The starting design was a 115-residue nanobody modelled against a largely helical face of YafQ, a bacterial mRNA interferase. All structures and changes in binding described here came from computational prediction, and none was measured experimentally.

Target sequence: MLRITYHNRFKKDFKKAKSRGLNMSHLNEVITMLAEEQPLPAKYREHSLTGNYKGFLECHVEPDWLLIYERRSDELILLLYRTGTHSDLF

Starting nanobody: QLQLVESGGGLVQAGGSMRLSCAASRNLLPYEMGWHRQAPGKQRELVAKIILDFPDYADSVKGRFTISRDNTKNTVYLQMNSLKVEDTAVYYCAAENFNRGLTYWGQGTQVTVSS

Co-folded model of the target and the binder:
């Protein structure tokens, strides 16, 4: 299991998502799969990012609820960077 | 199924500290974990809860109690400082998965705060 670490921006994003009433259990379910190194089901649409997020991966917790992260498998780390809507993050 | 076993309760003087543990039979990462308490003649109340590493507390315990988790040990903790007689209760560990509508409870551990 990867060790989960949180960027400070993710901590703020998490609180914002919770205050908006988003189902935080959906986010935790996806994070759990990532930390256990399970393949994400296709519906989560995991892909690499470019531009300002080069080096990060993205998946869709819900259609307009994104999670941006980095897997450092050689260090056994999952870095959670950002979460929120497309307009929040881009 | 998920099994939860609390430990660490006992007798402590007011102003003292105590740490409760909740050992789980499975990985806790998927769950919102919580501590609840029930004093004699009162309804069970939420004390603290945590999802990932983001805690929430009841107003009556803010600044005195800290919930934490160690996923490598499948364990959740409740550190209780500056204990008051009104903190006397049976403390229960709970695990919830709202996506599946299931709540698992431990059997409880007694905390008694004497003046």
């Amino acid at each position: 299991m990867l060790r989960i670490t949180y960027h400070n921006r993710f901590k703020k994003d998490f609180k914002k998502a919770k205050s908006r009433g988003l189902n935080m259990s959906h986010l935790n379910e996806v994070i759990t799969m990532l930390a256990e190194e399970q393949p994400l089901p296709a519906k989560y649409r995991e892909h690499s990012l470019t531009g300002n997020y080069k080096g990060f991966l993205e998946c869709h917790v819900e259609p307009d609820w994104l999670l941006i992260y980095e897997r450092r498998s050689d260090e056994l780390i999952l870095l959670l960077y950002r979460t929120g809507t497309h307009s929040d993050l881009f | 199924q998920l099994q939860l076993v609390e430990s660490g309760g006992g007798l402590v003087q007011a102003g003292g500290s105590m740490r409760l543990s909740c050992a789980a039979s499975r990985n806790l990462l998927p769950y919102e974990m919580g501590w609840h308490r029930q004093a004699p003649g009162k309804q069970r109340e939420l004390v603290a809860k945590i999802i990932l590493d983001f805690p929430d507390y009841a107003d009556s315990v803010k600044g005195r109690f800290t919930i934490s988790r160690d996923n490598t040990k499948n364990t959740v903790y409740l550190q209780m400082n500056s204990l008051k007689v009104e903190d006397t209760a049976v403390y229960y560990c709970a695990a919830e998965n709202f996506n599946r509508g299931l709540t698992y409870w431990g059997q409880g551990t007694q905390v008694t705060v004497s003046s």

Residues are numbered sequentially along each chain, not by an antibody convention. The binder's CDR2 made most of the contacts: Ile51, Leu52 and Phe54 gathered around target Phe14, Asp53 hydrogen-bonded to target Tyr6, and Asp56 formed a salt bridge with target Lys18. In CDR1, Leu29 rested against target Ile4 and Thr32, while in CDR3, Asn99 hydrogen-bonded to target Asn23 and Glu29. Each trial was made on the best variant so far, called the working design, and compared with it.

The first trial combined P30H with D53V, and the calculation strongly disfavored the pair. Binder Pro30 had made a backbone hydrogen bond to target Asn28, and binder Asp53 had both bonded to and leaned on target Tyr6. The variant could not be placed with confidence. Losing proline's rigidity or aspartate's hydrogen bond could each have contributed.

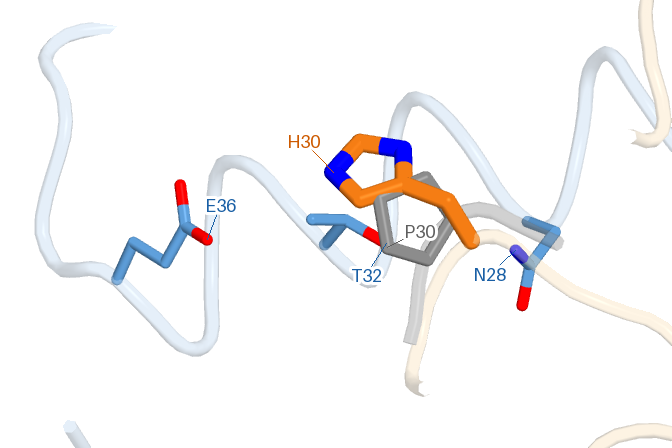
P30H is shown near target Asn28, Thr32 and Glu36, with the old side chain in gray, the new one in orange and the target's residues in blue. Each close-up shows one of several predicted models, with close polar atoms joined by dashes; only those that persist from model to model count as bonds in the text.

With the single swap F54V, the modelled interaction became much weaker. The binder's Phe54 ring had lain against target Tyr6, Phe10, Lys11 and Phe14, a largely aromatic patch where a strand meets a helix. No reliable pose emerged with valine, which is hydrophobic but probably too short to cover that surface.

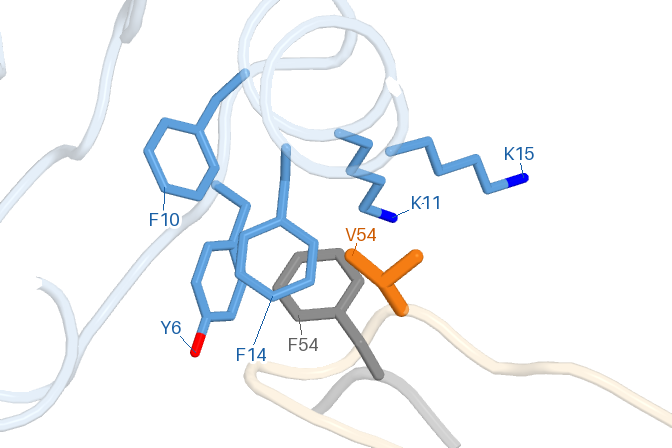
F54V is shown among target Tyr6, Phe10, Lys11 and Phe14.

The third trial, I51S with D53R, was expected to hurt considerably. Binder Ile51 had touched target Phe14, Met24 and Asn28, and serine offers little of its nonpolar surface. Arginine put a long, positive side chain where aspartate had bonded to target Tyr6. Either change was a plausible cause, but the resulting complex was too uncertain to interpret.

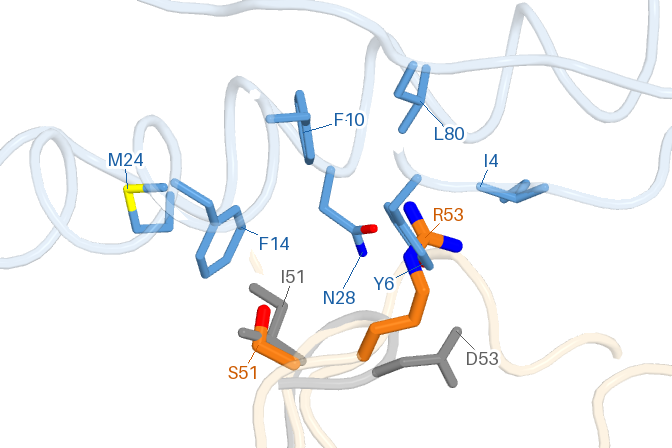
I51S and D53R are laid onto the earlier design's pose, near target Tyr6, Phe14, Met24 and Asn28.

When I51D was paired with N97D, the modelled interface deteriorated. Binder Asn97, in CDR3, had no consistent target partner at this stage, whereas Ile51 sat beside target Phe14 and Met24, where a charge would probably be costly to bury. With two swaps and no dependable pose, that explanation remained tentative.

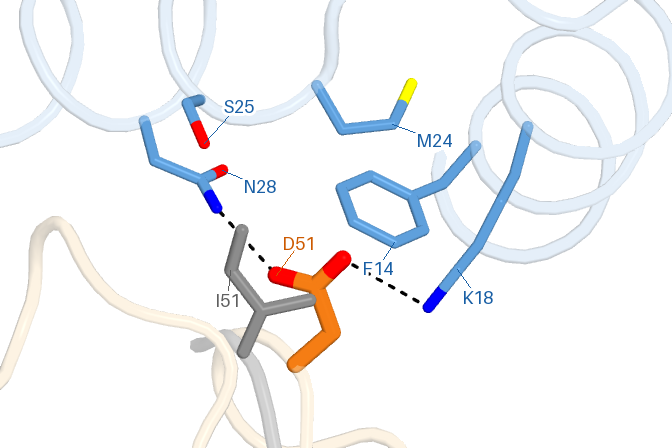
I51D is shown with target Phe14, Lys18, Met24 and Asn28.

The fifth trial introduced L28I and R100K, which together were favored by the calculation. Neither binder position, the first in CDR1 and the second in CDR3, held a persistent contact with the target before or after, so the contacts did not explain the gain. Both swaps entered the working design.

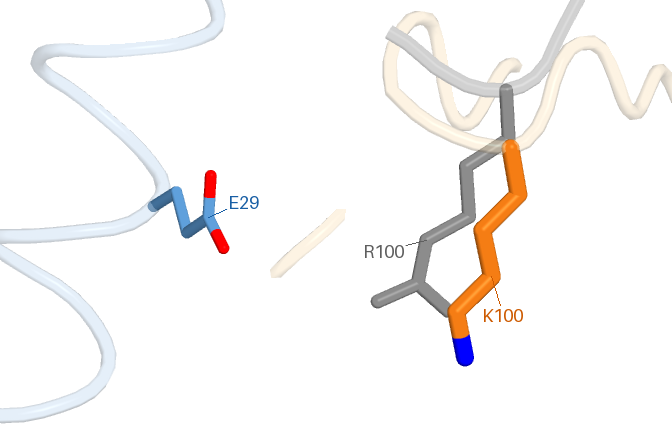
R100K is shown beside target Glu29.

Next came D56Y alone, and the modelled interaction grew stronger. The binder gave up its salt bridge to target Lys18 and laid the tyrosine against that residue instead. Lysine has a long hydrocarbon stem beneath its charge, which may have suited an aromatic neighbor. Elsewhere, binder Ile51 gained contact with target Lys18, and binder Glu32 formed hydrogen bonds to the side chain and backbone of target Ser25. Target Asn28 lost its backbone hydrogen bond with binder Leu29 and its contact with Ile51. The benefit may therefore have come partly from a wider resettling of the interface. Tyr56 was carried forward.

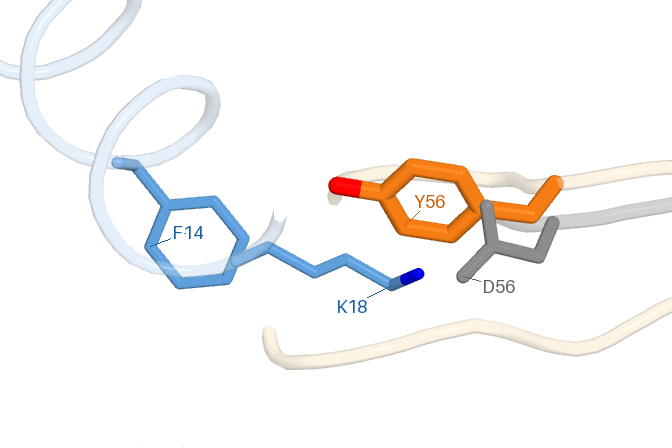
D56Y is shown with target Phe14 and Lys18.

In the seventh trial, N97D and N99S made the modelled interface deteriorate sharply. In the working design, both binder asparagines now hydrogen-bonded to target Glu29, and Asn99 also bonded to target Asn23 and fitted against Ser25 and His26. The variant had no trustworthy placement. Aspartate cannot ordinarily donate a side-chain hydrogen bond and may have repelled the glutamate, while serine was probably too short to bridge the partners of Asn99.

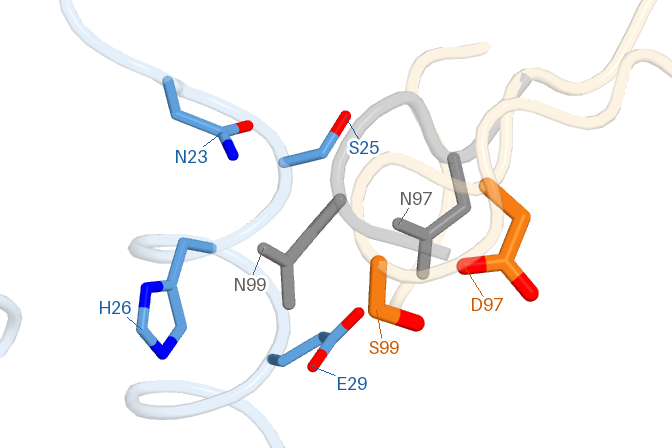
N97D and N99S are superimposed on the earlier design's pose, with target Asn23, Ser25, His26 and Glu29.

The eighth trial joined E32D to N99S and was heavily disfavored by the calculation. Both swaps shortened a polar binder side chain, one that had reached target Ser25 and one that had linked target Asn23 and Glu29. Hydrogen bonds tolerate little extra distance, so lost reach was a reasonable inference, although the prediction settled on no clear arrangement.

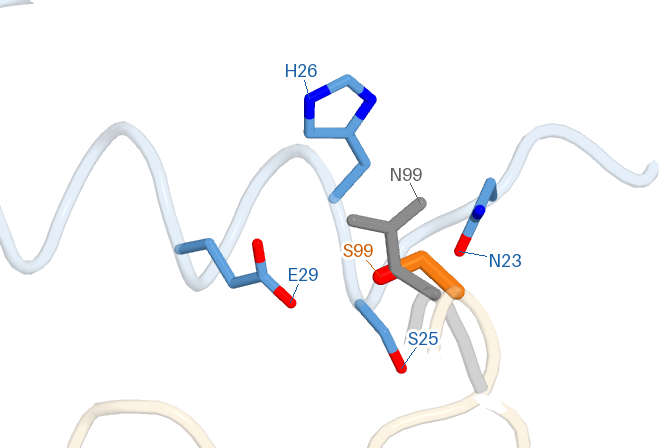
N99S is placed on the earlier design's pose beside target Asn23, Ser25, His26 and Glu29.

Combining E96S with N99P left the modelled interaction far weaker. Binder Glu96 had only grazed target Ser25, whereas Asn99 had been closely engaged with target Asn23 and Glu29. Proline has no side-chain amide for those bonds and also restricts the backbone, so it may have distorted CDR3. No credible pose was available to check this.

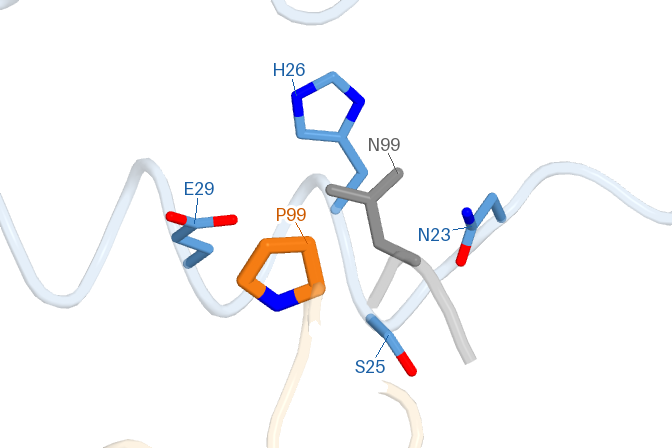
N99P is shown with target Asn23, Ser25, His26 and Glu29.

The tenth trial, E96D with N97D, was expected to hurt badly. The first swap kept the charge of a binder residue at the fringe of target Ser25, and the second replaced a hydrogen-bond donor to target Glu29 with an acid. The binder's position became uncertain even with Asn99 intact. Repulsion from the target glutamate would fit, though N97D was never tested alone.

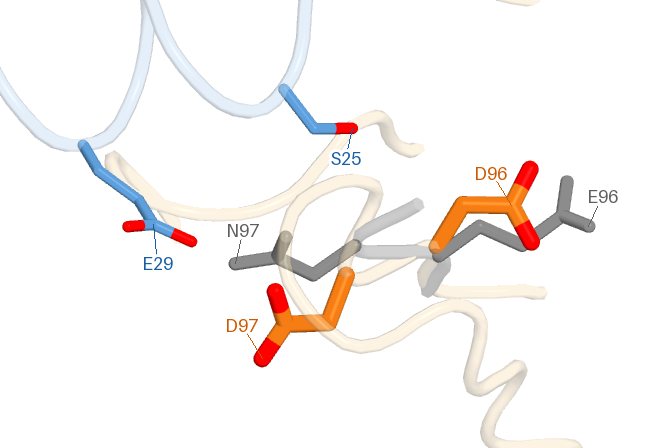
E96D and N97D are laid onto the earlier design's pose near target Ser25 and Glu29.

With F98K and K100R, the modelled interface improved. Binder residue 98 kept its hydrogen bond to target Ser25, which ran through the backbone and so did not require phenylalanine. Binder Lys100 had by now come to rest against target Glu29, and the restored arginine formed a salt bridge with it. Arginine's flat guanidinium group pairs well with a carboxylate, but the contributions of the two swaps could not be separated. Both were kept in the working design.

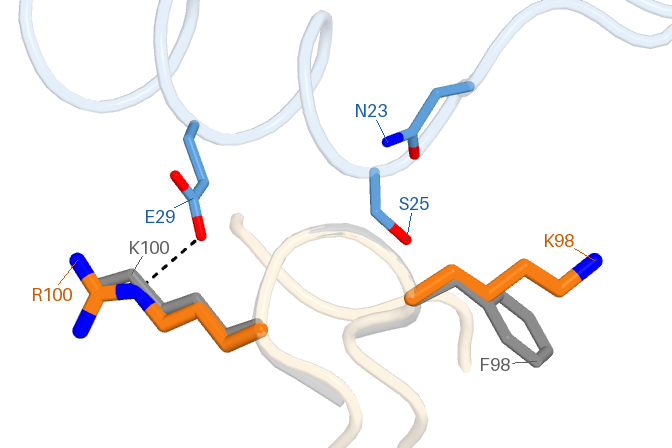
F98K and K100R are shown with target Asn23, Ser25 and Glu29.

The twelfth trial tested E96H and N97E, which the calculation disfavored by a wide margin. Histidine replaced a binder residue that scarcely met target Ser25, while glutamate replaced the amide that had bonded to target Glu29. The complex could not be modelled reliably, but bringing two acids together was again a likely liability.

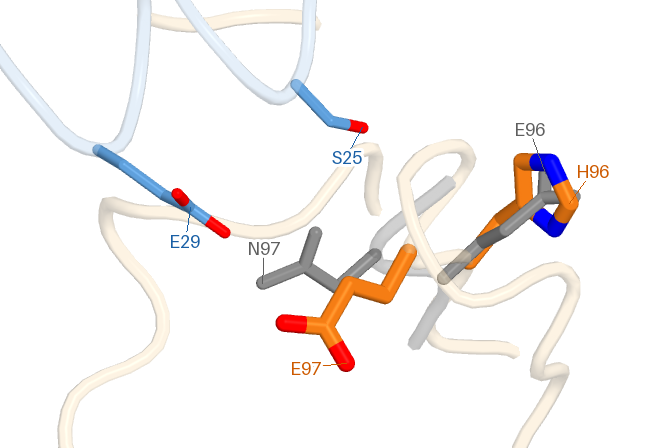
E96H and N97E are shown near target Ser25 and Glu29.

At the same positions, E96Y and N97R made the modelled interaction much weaker. Binder Tyr96 brushed target Ser25 as lightly as glutamate had. Arg97, despite its complementary charge, lost the bond to target Glu29 and found no stable partner. Binder Asn99 also lost its bond to target Asn23 and its contact with His26. This suggested that fit within the loop mattered as well as charge, and that the larger residues disturbed it.

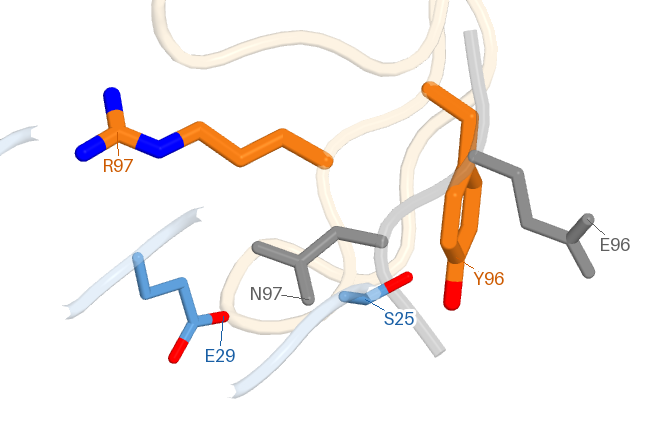
E96Y and N97R are shown near target Ser25 and Glu29.

The fourteenth trial paired F54Y with K98S, and the modelled interface deteriorated markedly. Binder Tyr54 still lay against target Phe10, Lys11 and Phe14 but no longer against Tyr6, which also lost its hydrogen bond with binder Asp53. Binder Ser98 kept the backbone bond to target Ser25 and added another hydrogen bond to it, without rescuing the variant. The aromatic patch may have had little room for an added hydroxyl, although removing Lys98 could also have mattered.

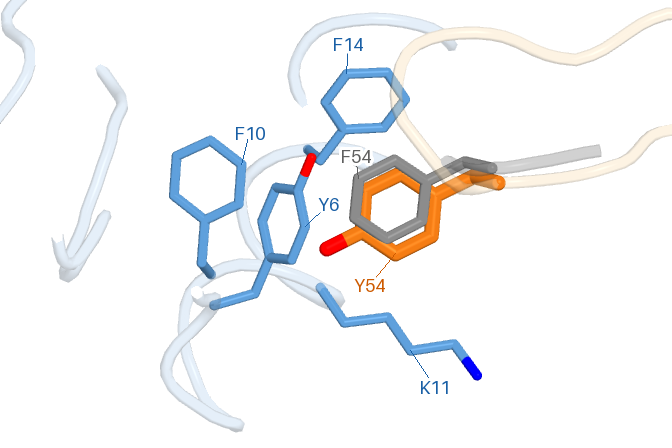
F54Y is shown among target Tyr6, Phe10, Lys11 and Phe14.

The single swap N27R left the modelled interaction essentially unchanged. Binder Asn27, in CDR1, had hydrogen-bonded to target Glu36, and arginine instead lay along that residue and formed a salt bridge. The cost of desolvating and ordering a long side chain may have offset the attraction. The working design retained Asn27.

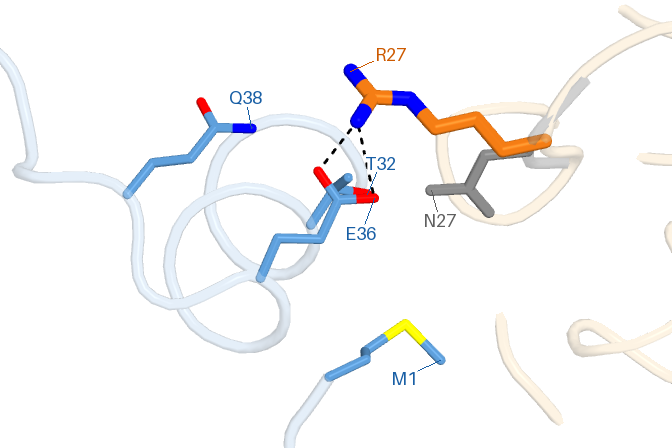
N27R is shown with target Met1, Thr32, Glu36 and Gln38.

Together, F54S and E96D were expected to hurt severely. Serine removed the binder ring that had covered target Tyr6, Phe10, Lys11 and Phe14, while aspartate shortened a residue only marginally touching target Ser25. No convincing pose remained. Given the result for F54V alone, loss of the ring was probably sufficient.

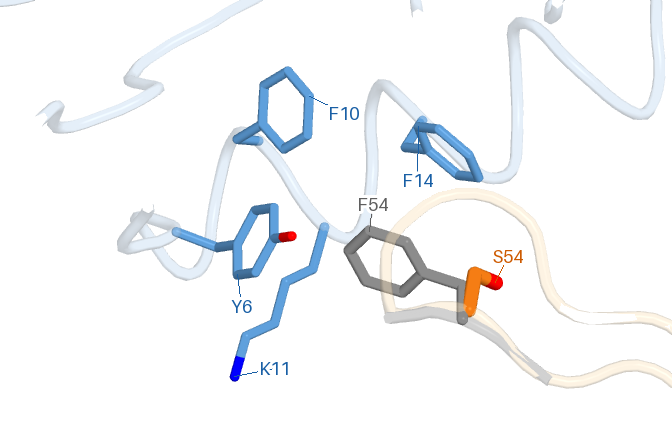
F54S is superimposed on the earlier design's pose, among target Tyr6, Phe10, Lys11 and Phe14.

With L29Y and I51V, the modelled interaction became far weaker. Binder Tyr29 stayed on target Ile4 but left Thr32, reaching instead to Met1 and hydrogen-bonding to Tyr6. The shorter binder Val51 kept contact with target Phe14 but lost Lys18, which now had the positive charge of binder Lys49 nearby. Poorer packing and charge repulsion may have outweighed the new bond.

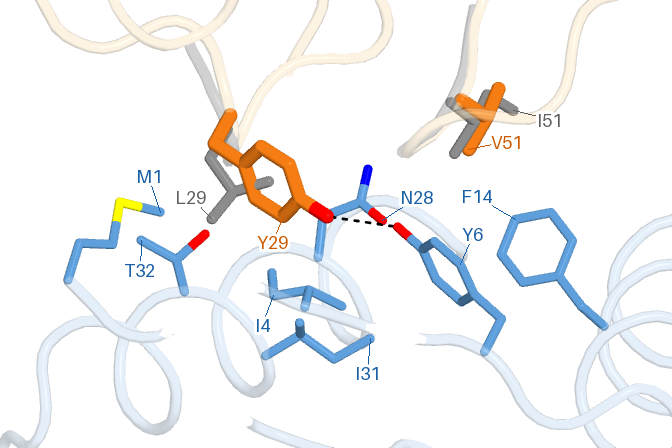
L29Y and I51V are shown with target Met1, Ile4, Tyr6, Phe14 and Thr32.

The eighteenth trial, D53V with E96S, was disfavored by the calculation. Binder Val53 still touched target Tyr6 but could not hydrogen-bond to it, and Ser96 made no lasting contact. Binder Phe54 lost contact with target Tyr6, and binder Glu32 lost its bond to the side chain of target Ser25. Binder Ile51 exchanged target Lys18 for Met24 and Asn28, and binder Leu29 regained its backbone bond to Asn28. The interface thus appeared to slip partway back toward its arrangement before D56Y.

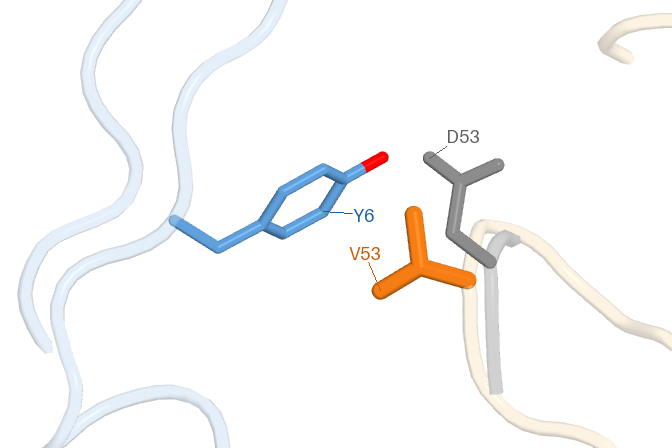
D53V is shown beside target Tyr6.

The best design of the series was that of the eleventh trial, which the calculation strongly favored over the start and whose interface was predicted with confidence. It carried L28I, D56Y and F98K, with position 100 returned to arginine.

Final nanobody: QLQLVESGGGLVQAGGSMRLSCAASRNILPYEMGWHRQAPGKQRELVAKIILDFPYYADSVKGRFTISRDNTKNTVYLQMNSLKVEDTAVYYCAAENKNRGLTYWGQGTQVTVSS

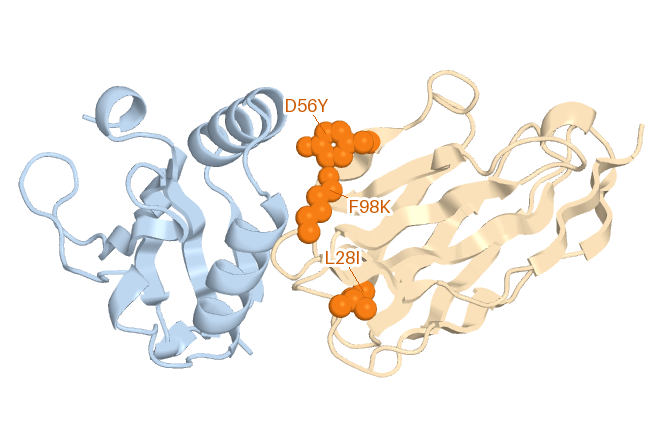
The final complex is shown with the target in pale blue, the binder in pale orange and the side chains that differ from the start as orange spheres.

Against this face of YafQ, the predictions favored a nonpolar CDR2 core flanked by polar contacts. Binder Ile51, Leu52 and Phe54 covered the patch around target Phe14, with Asp53 bonding to target Tyr6. Single swaps supported phenylalanine over valine at 54, and tyrosine over aspartate at 56, against target Lys18. The remaining preferences rested mostly on paired swaps and were less certain. In CDR3, they were for compact amides at 97 and 99 and arginine at 100, all facing target Glu29, alongside Lys98. In CDR1, they were for leucine at 29 and a glutamate at 32 long enough to reach target Ser25, while position 27 accepted asparagine or arginine. The calculation disfavored variants with smaller or more polar residues at 51 or 54, acids or arginine at 97, or replacements of Asp53 or Asn99. Every variant lacking Glu96 was also disfavored, though that residue was never changed alone.